Side-chain changes at the interface of a nanobody and riboflavin kinase

The starting design was a nanobody (VHH) that sat against riboflavin kinase from Endopterygota using all three CDR loops. Every structure and binding outcome described here was predicted computationally rather than measured.

Target sequence: MGSKILPCFVSGTIIKGFGRGSKALGIPTANLPESVIDALPKDLSTGIYYGWASLHGKVYKMVVSIGWNPYYKNEKKSMEVHLLHKFQRDLYGEELKIIIGGYIRPEKDFSSLDELITEIKNDIVIAERQLEEPVVNKLKNDDFLMINKAYP

Starting nanobody, numbered sequentially along the chain: QVQLQESGGGLVQPGGSLRLSCAASGRIRTGTAEGWFRQAPGKGREFVASIKLVSGSTDYTDSVKGRFTISRDNAKNTMYLQMNNLKPEDTATYYCARSDLFGPGTRVEDYYHWGQGTQVTVSS

Computed backbone of the complex, before any changes:
Amino acid sequence: MGSKILPCFVSGTIIKGFGRGSKALGIPTANLPESVIDALPKDLSTGIYYGWASLHGKVYKMVVSIGWNPYYKNEKKSMEVHLLHKFQRDLYGEELKIIIGGYIRPEKDFSSLDELITEIKNDIVIAERQLEEPVVNKLKNDDFLMINKAYP
Amino acid sequence: QVQLQESGGGLVQPGGSLRLSCAASGRIRTGTAEGWFRQAPGKGREFVASIKLVSGSTDYTDSVKGRFTISRDNAKNTMYLQMNNLKPEDTATYYCARSDLFGPGTRVEDYYHWGQGTQVTVSS
Repeated sequence: MGSKILPCFVSGTIIKGFGRGSKALGIPTANLPESVIDALPKDLSTGIYYGWASLHGKVYKMVVSIGWNPYYKNEKKSMEVHLLHKFQRDLYGEELKIIIGGYIRPEKDFSSLDELITEIKNDIVIAERQLEEPVVNKLKNDDFLMINKAYP
Repeated sequence: QVQLQESGGGLVQPGGSLRLSCAASGRIRTGTAEGWFRQAPGKGREFVASIKLVSGSTDYTDSVKGRFTISRDNAKNTMYLQMNNLKPEDTATYYCARSDLFGPGTRVEDYYHWGQGTQVTVSS
């Protein structure tokens, strides 16, 4: 369980933007460079997490999936961000900032796409609910998520 | 175990069309992508097209954009590659593959389950 190392703050340039749509869910995804993923805490377990994400200072609820990179057997993670918002265009090349706030469940194997989609819909319900809890809700206002903050 | 079986390859003249199929079985995960790769003699495997199972997001290598279309019949667990306006440089062994890596799904090293391949030859 990775909860003692949360919240976790990462940012990077989107290398694979939010796609136009999905027949299965219509939930676009974003991918970040390996250098960002390599910077995740080593003891952050794989699984499905919830949190906040920002693009140009606008903050969205998110679900993020963290798994192992099979080429590097338990040494490198992989990550894919699902923003709970529909975008009109691909966001390739834009800066994404995320705060991973809580854990939902471990990764699962599914025998059908229908089972997988049902589980993801439940993950979204959980994320939306948990992001209203006071501790994690406060994170939506964290300065990390703001694009125009001047630093002293 | 993930198992993948290609079909639909053959010999076709330039400008012709073929449709490749990939029957898949076994586990899937949130990040599962399925892809087509191709390998010409003396070259490495190169990315052709991919589809993410959950998001439905697709990607194509530049040389096939507008000519090839990846699609999936989820009820049959079968992925397709519709190849139109085929050119001699499309000649290769085509492989379907599956990745559970959360990522773009466009690199050969991200895939660890592979079919046996089907030959596509574009020649007069």

In CDR1, Ile28 lay against the target's Phe110, Leu113 and Leu116, while Arg29 formed salt bridges with target Glu107 and Asp109. CDR2 paired Lys52 with target Glu80 and Asp59 with target Lys16. From CDR3, Phe102 rested on the target strands spanning Ser65 to Gly67 and Ser78 to Glu80. This design served as the current lead until another surpassed it.

The first design, carrying R29T and L53Q, was expected to be a much weaker binder. It could not be placed reliably on the target. Threonine cannot reproduce Arg29's salt bridges, which may explain this, although the edit at the marginally contacting Leu53 could also have contributed.

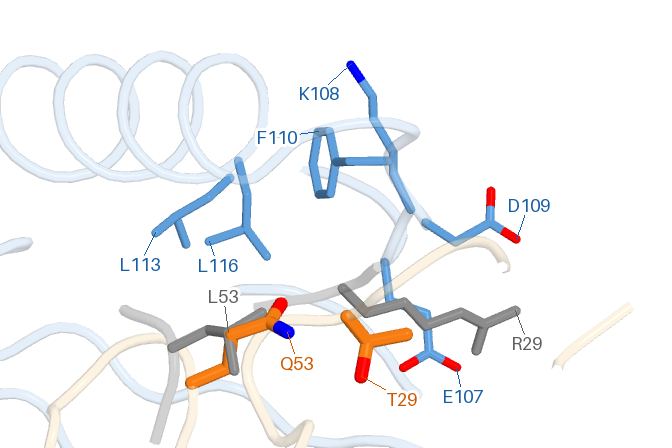
R29T and L53Q, with old side chains gray, new ones orange, and target residues, including Glu107, Asp109 and Leu113, blue. Each close-up shows one of several predicted models, with close polar atoms joined by dashes; only those that persist from model to model count as bonds in the text.

Together, I28A, D59W and L101I were predicted to destabilize the complex severely. No dependable pose emerged. Alanine presumably gave up Ile28's hydrophobic packing, tryptophan lacked the charge to pair with target Lys16, and isoleucine changed the shape presented to target Asn69, Pro70 and Ser78.

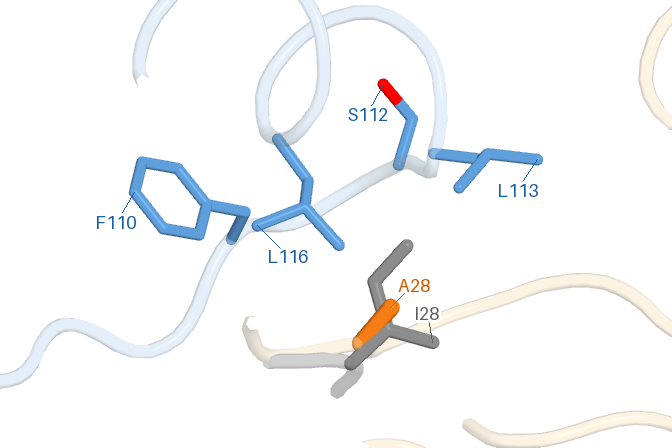
I28A beside target Phe110, Ser112, Leu113 and Leu116.

Pairing L53Q with G56Q was expected to give a far weaker binder, again with an uncertain placement. The backbone of Gly56 had hydrogen-bonded to target Ser22, and adding a side chain may have disturbed that part of CDR2.

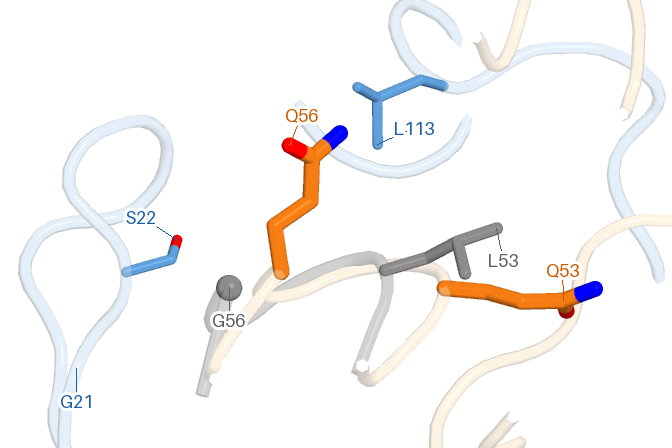
G56Q and L53Q near target Gly21, Ser22 and Leu113.

R29F with L101N was predicted to be strongly destabilizing. The new contacts could not be established, but the edits removed both the positive charge facing target Glu107 and Asp109 and the nonpolar side chain beside target Pro70.

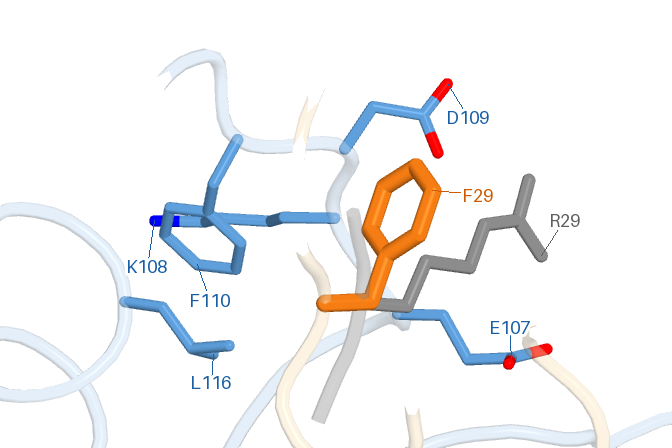
R29F, overlaid on the earlier design's pose, near target Glu107 and Asp109.

The design with I28V and F102Y was expected to be a stronger binder and became the current lead. Tyr102 retained the ring's packing on the target strands and added a hydrogen bond to target Glu107, although its backbone bonds to those strands were lost. Val28 kept a backbone bond to target Phe110 but packed less widely. The new hydroxyl was a plausible, though not isolated, source of the gain.

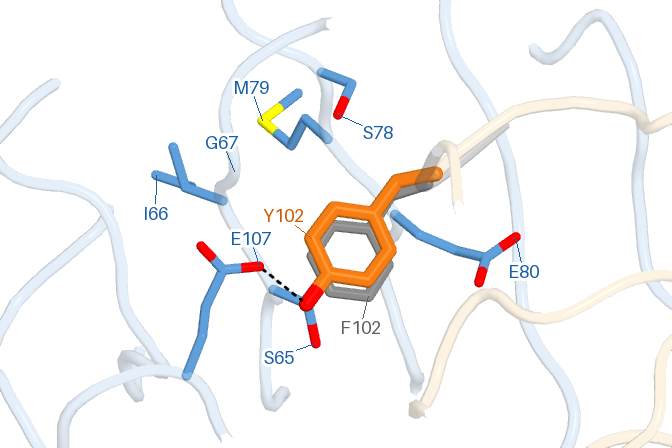
F102Y among target Ser65, Met79, Glu80 and Glu107.

Adding L53F and Y112D to this lead was predicted to destabilize the complex greatly. Phe53 settled against target Leu113, but Asp112 met target Pro70 where the tyrosine had met target Tyr71. The binder's Pro104 also lost its packing, suggesting a wider disturbance of CDR3.

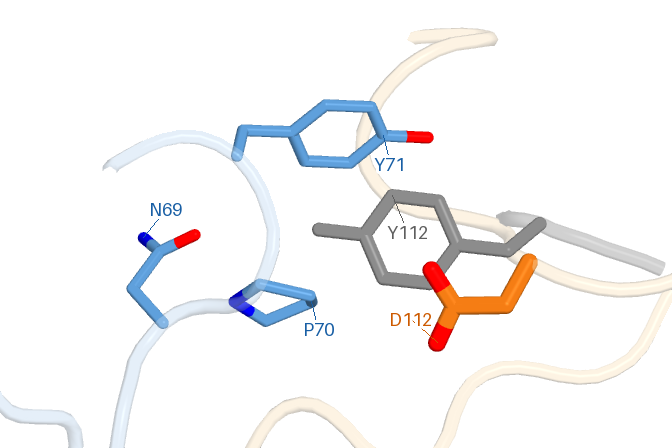
Y112D beside target Asn69, Pro70 and Tyr71.

V54T, T58V and Y102S were expected to yield a weaker binder. Ser102 hydrogen-bonded to target Glu80 but surrendered much of the ring's packing and the bond to target Glu107. Thr54 lost target Leu25, and Val58 made no lasting contact. One new polar bond apparently could not repay these losses.

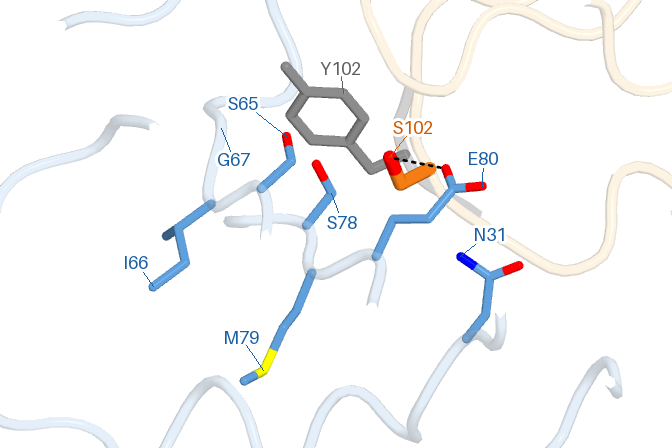
Y102S with target Ser65, Ser78 and Glu80.

The combination of S57I, L101F and Y102Q was predicted to destabilize the complex. Ile57 gained packing against target Lys16 and Phe18, as did Phe101 against target Pro70. Gln102 formed hydrogen bonds to target Ser65 and Ser78 but covered little of the strands, again suggesting that this site preferred nonpolar bulk.

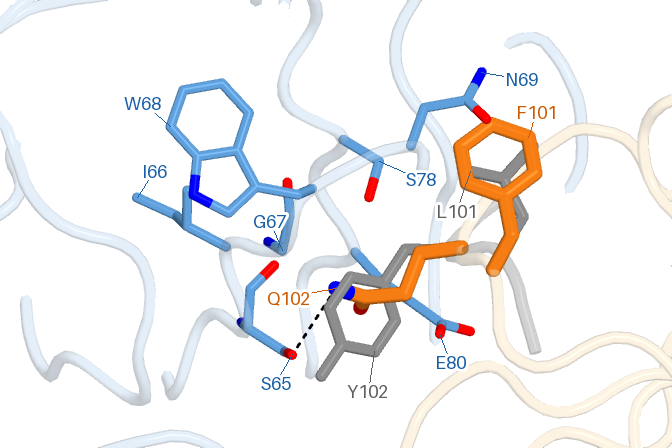
Y102Q and L101F near target Ser65, Asn69 and Ser78.

With L53D and Y112K, the nanobody was expected to be a much weaker binder. Both edits put charges in place of bulky neutral side chains, one of which had lain against target Tyr71. Without a trustworthy pose, the cause remained open.

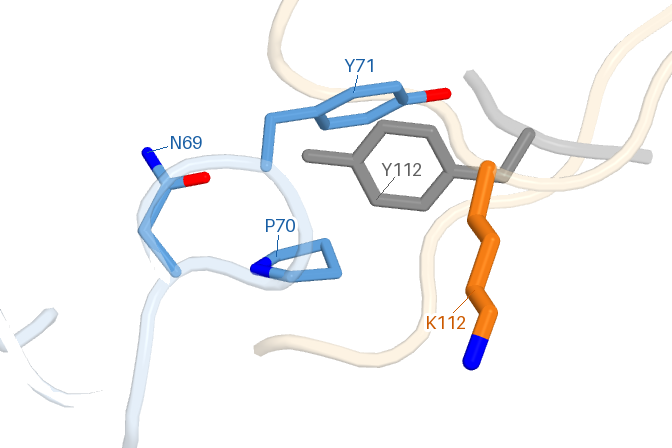
Y112K beside target Asn69, Pro70 and Tyr71.

R27H and K52E were predicted to make the complex less stable. His27 still lay against target Asp109 and Phe110 but lost a hydrogen bond to the former's backbone. Glu52 bonded to target Thr29, yet placed a negative charge beside target Glu80, formerly its salt-bridge partner. Repulsion probably contributed, as may the loss of Asp59's bridge to target Lys16.

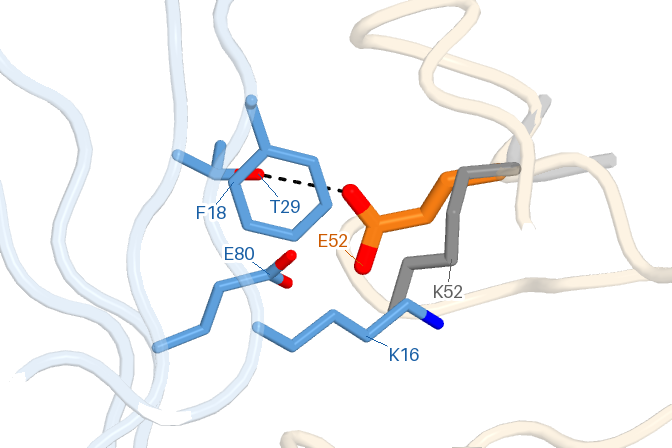
K52E with target Lys16, Thr29 and Glu80.

S57D and G105P were predicted to stabilize the complex, and both were carried into the current lead. Whereas Ser57 had only brushed the surface, Asp57 hydrogen-bonded to target Thr29 and the backbone of target Gly19. Pro105 made no persistent contact but may have stiffened CDR3, where Gly103 gained a backbone bond to target Glu80 and Glu109 reached target Tyr71.

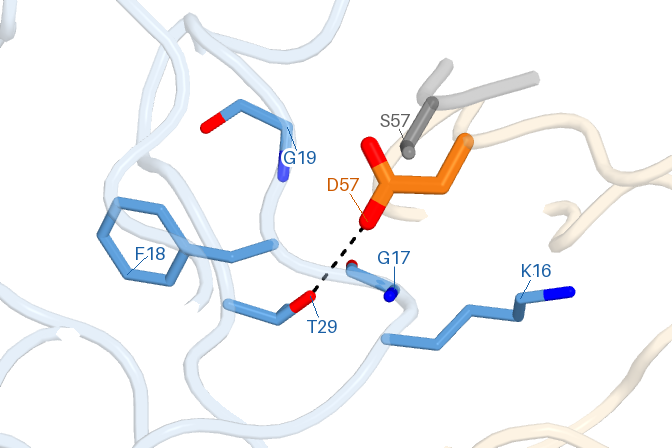
S57D near target Lys16, Gly19 and Thr29.

A design bearing R29G, P104A and Y112W was expected to be a far weaker binder than this lead. Trp112 preserved contact with target Pro70, and Ala104 touched target Lys16 instead of Asn31. The clearest loss was at Gly29, which could not bridge to target Glu107 and Asp109.

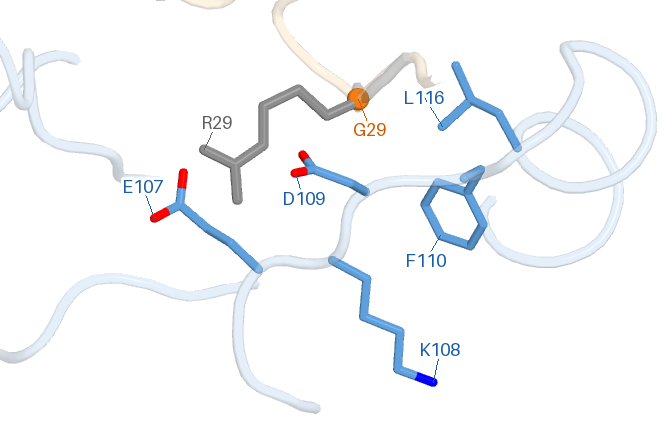
R29G beside target Glu107, Lys108 and Asp109.

For L101E with G103L, the prediction was a sharply destabilized complex. Glu101 hydrogen-bonded to target Asn69 but no longer lay against target Pro70 and Ser78. Leu103 lost glycine's backbone bond to target Glu80 and offered only glancing contacts, perhaps because the loop had little room there.

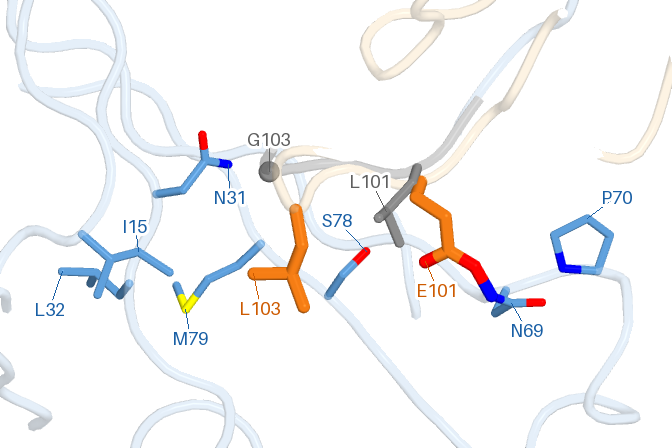
L101E and G103L near target Asn31, Asn69, Pro70 and Ser78.

L101V and Y102F were expected to produce a weaker binder. The shorter Val101 reached only target Asn69. Phe102 still covered the strands but lost the hydrogen bonds to target Glu107 and Ser78, so either edit could have been responsible.

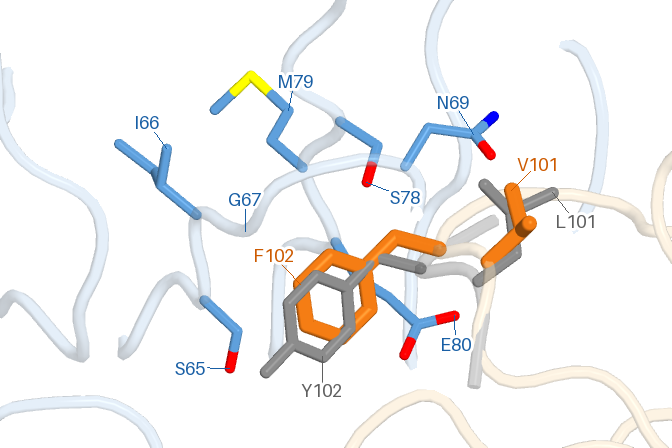
Y102F and L101V with target Ser65, Asn69, Ser78 and Met79.

V28I, S55Y and Y102L together were predicted to stabilize the complex, and this design became the current lead. Unlike the serine, which had scarcely made contact, Tyr55 packed against target Leu25, Ile27, His82 and Ile120 and formed a backbone bond with target Ser22. Ile28 regained target Ser112 and Leu113. Leu102 lost tyrosine's hydrogen bonds but kept most of the strand packing, so any cost there was probably outweighed by the added hydrophobic contact.

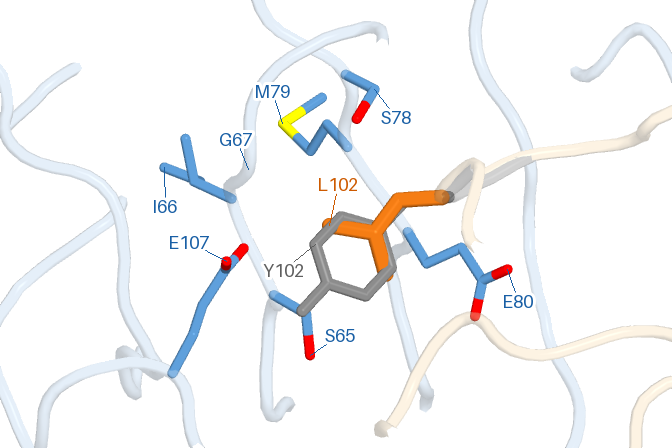
Y102L among target Ser65, Met79, Glu80 and Glu107.

Introducing Y55P and L102M was expected to leave a much weaker binder. Pro55 touched target Ser22 and Thr29 but vacated the largely hydrophobic site that tyrosine had filled. Met102 gained backbone bonds to target Ser78 and Met79 while losing packing against target Ile66 and Glu80. The lost packing seemed to matter more than the added bonds.

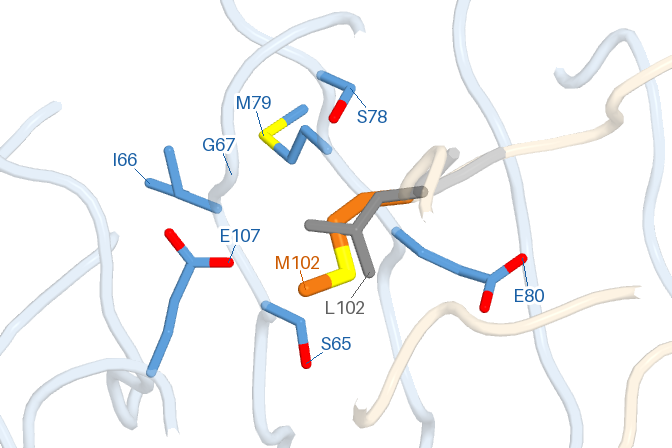
L102M among target Ser65, Ile66, Ser78 and Met79.

The best design overall was therefore the lead formed by V28I, S55Y and Y102L. It differed from the start by S55Y, S57D, F102L and G105P, had a confidently modelled interface, and was expected to be a far stronger binder than the starting design.

Final sequence: QVQLQESGGGLVQPGGSLRLSCAASGRIRTGTAEGWFRQAPGKGREFVASIKLVYGDTDYTDSVKGRFTISRDNAKNTMYLQMNNLKPEDTATYYCARSDLLGPPTRVEDYYHWGQGTQVTVSS

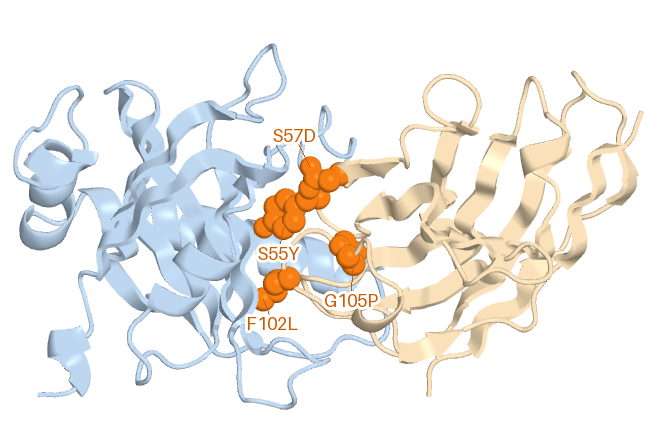
The final complex, with the target pale blue, the binder pale orange and side chains differing from the start as orange spheres.

Because edits always came in groups, preferences at single positions remained inferences. The predictions favored hydrophobic bulk at three binder positions: Ile28 against target Phe110 and Leu116, Tyr55 beside target Leu25 and Ile120, and leucine or an aromatic ring at 102 on the target strands. Around these, they favored positive Arg29 and Lys52 opposite the target's acidic residues, negative Asp59 opposite target Lys16, and a hydrogen-bond acceptor at 57 near target Thr29. In CDR3, the favored loop kept Leu101, Gly103 and Tyr112 and carried Pro105. The predictions argued against removing or reversing the paired charges, placing serine or glutamine at 102, and replacing the binder's Leu101 or Leu53, although the sparse contacts of Leu53 did not explain its apparent importance.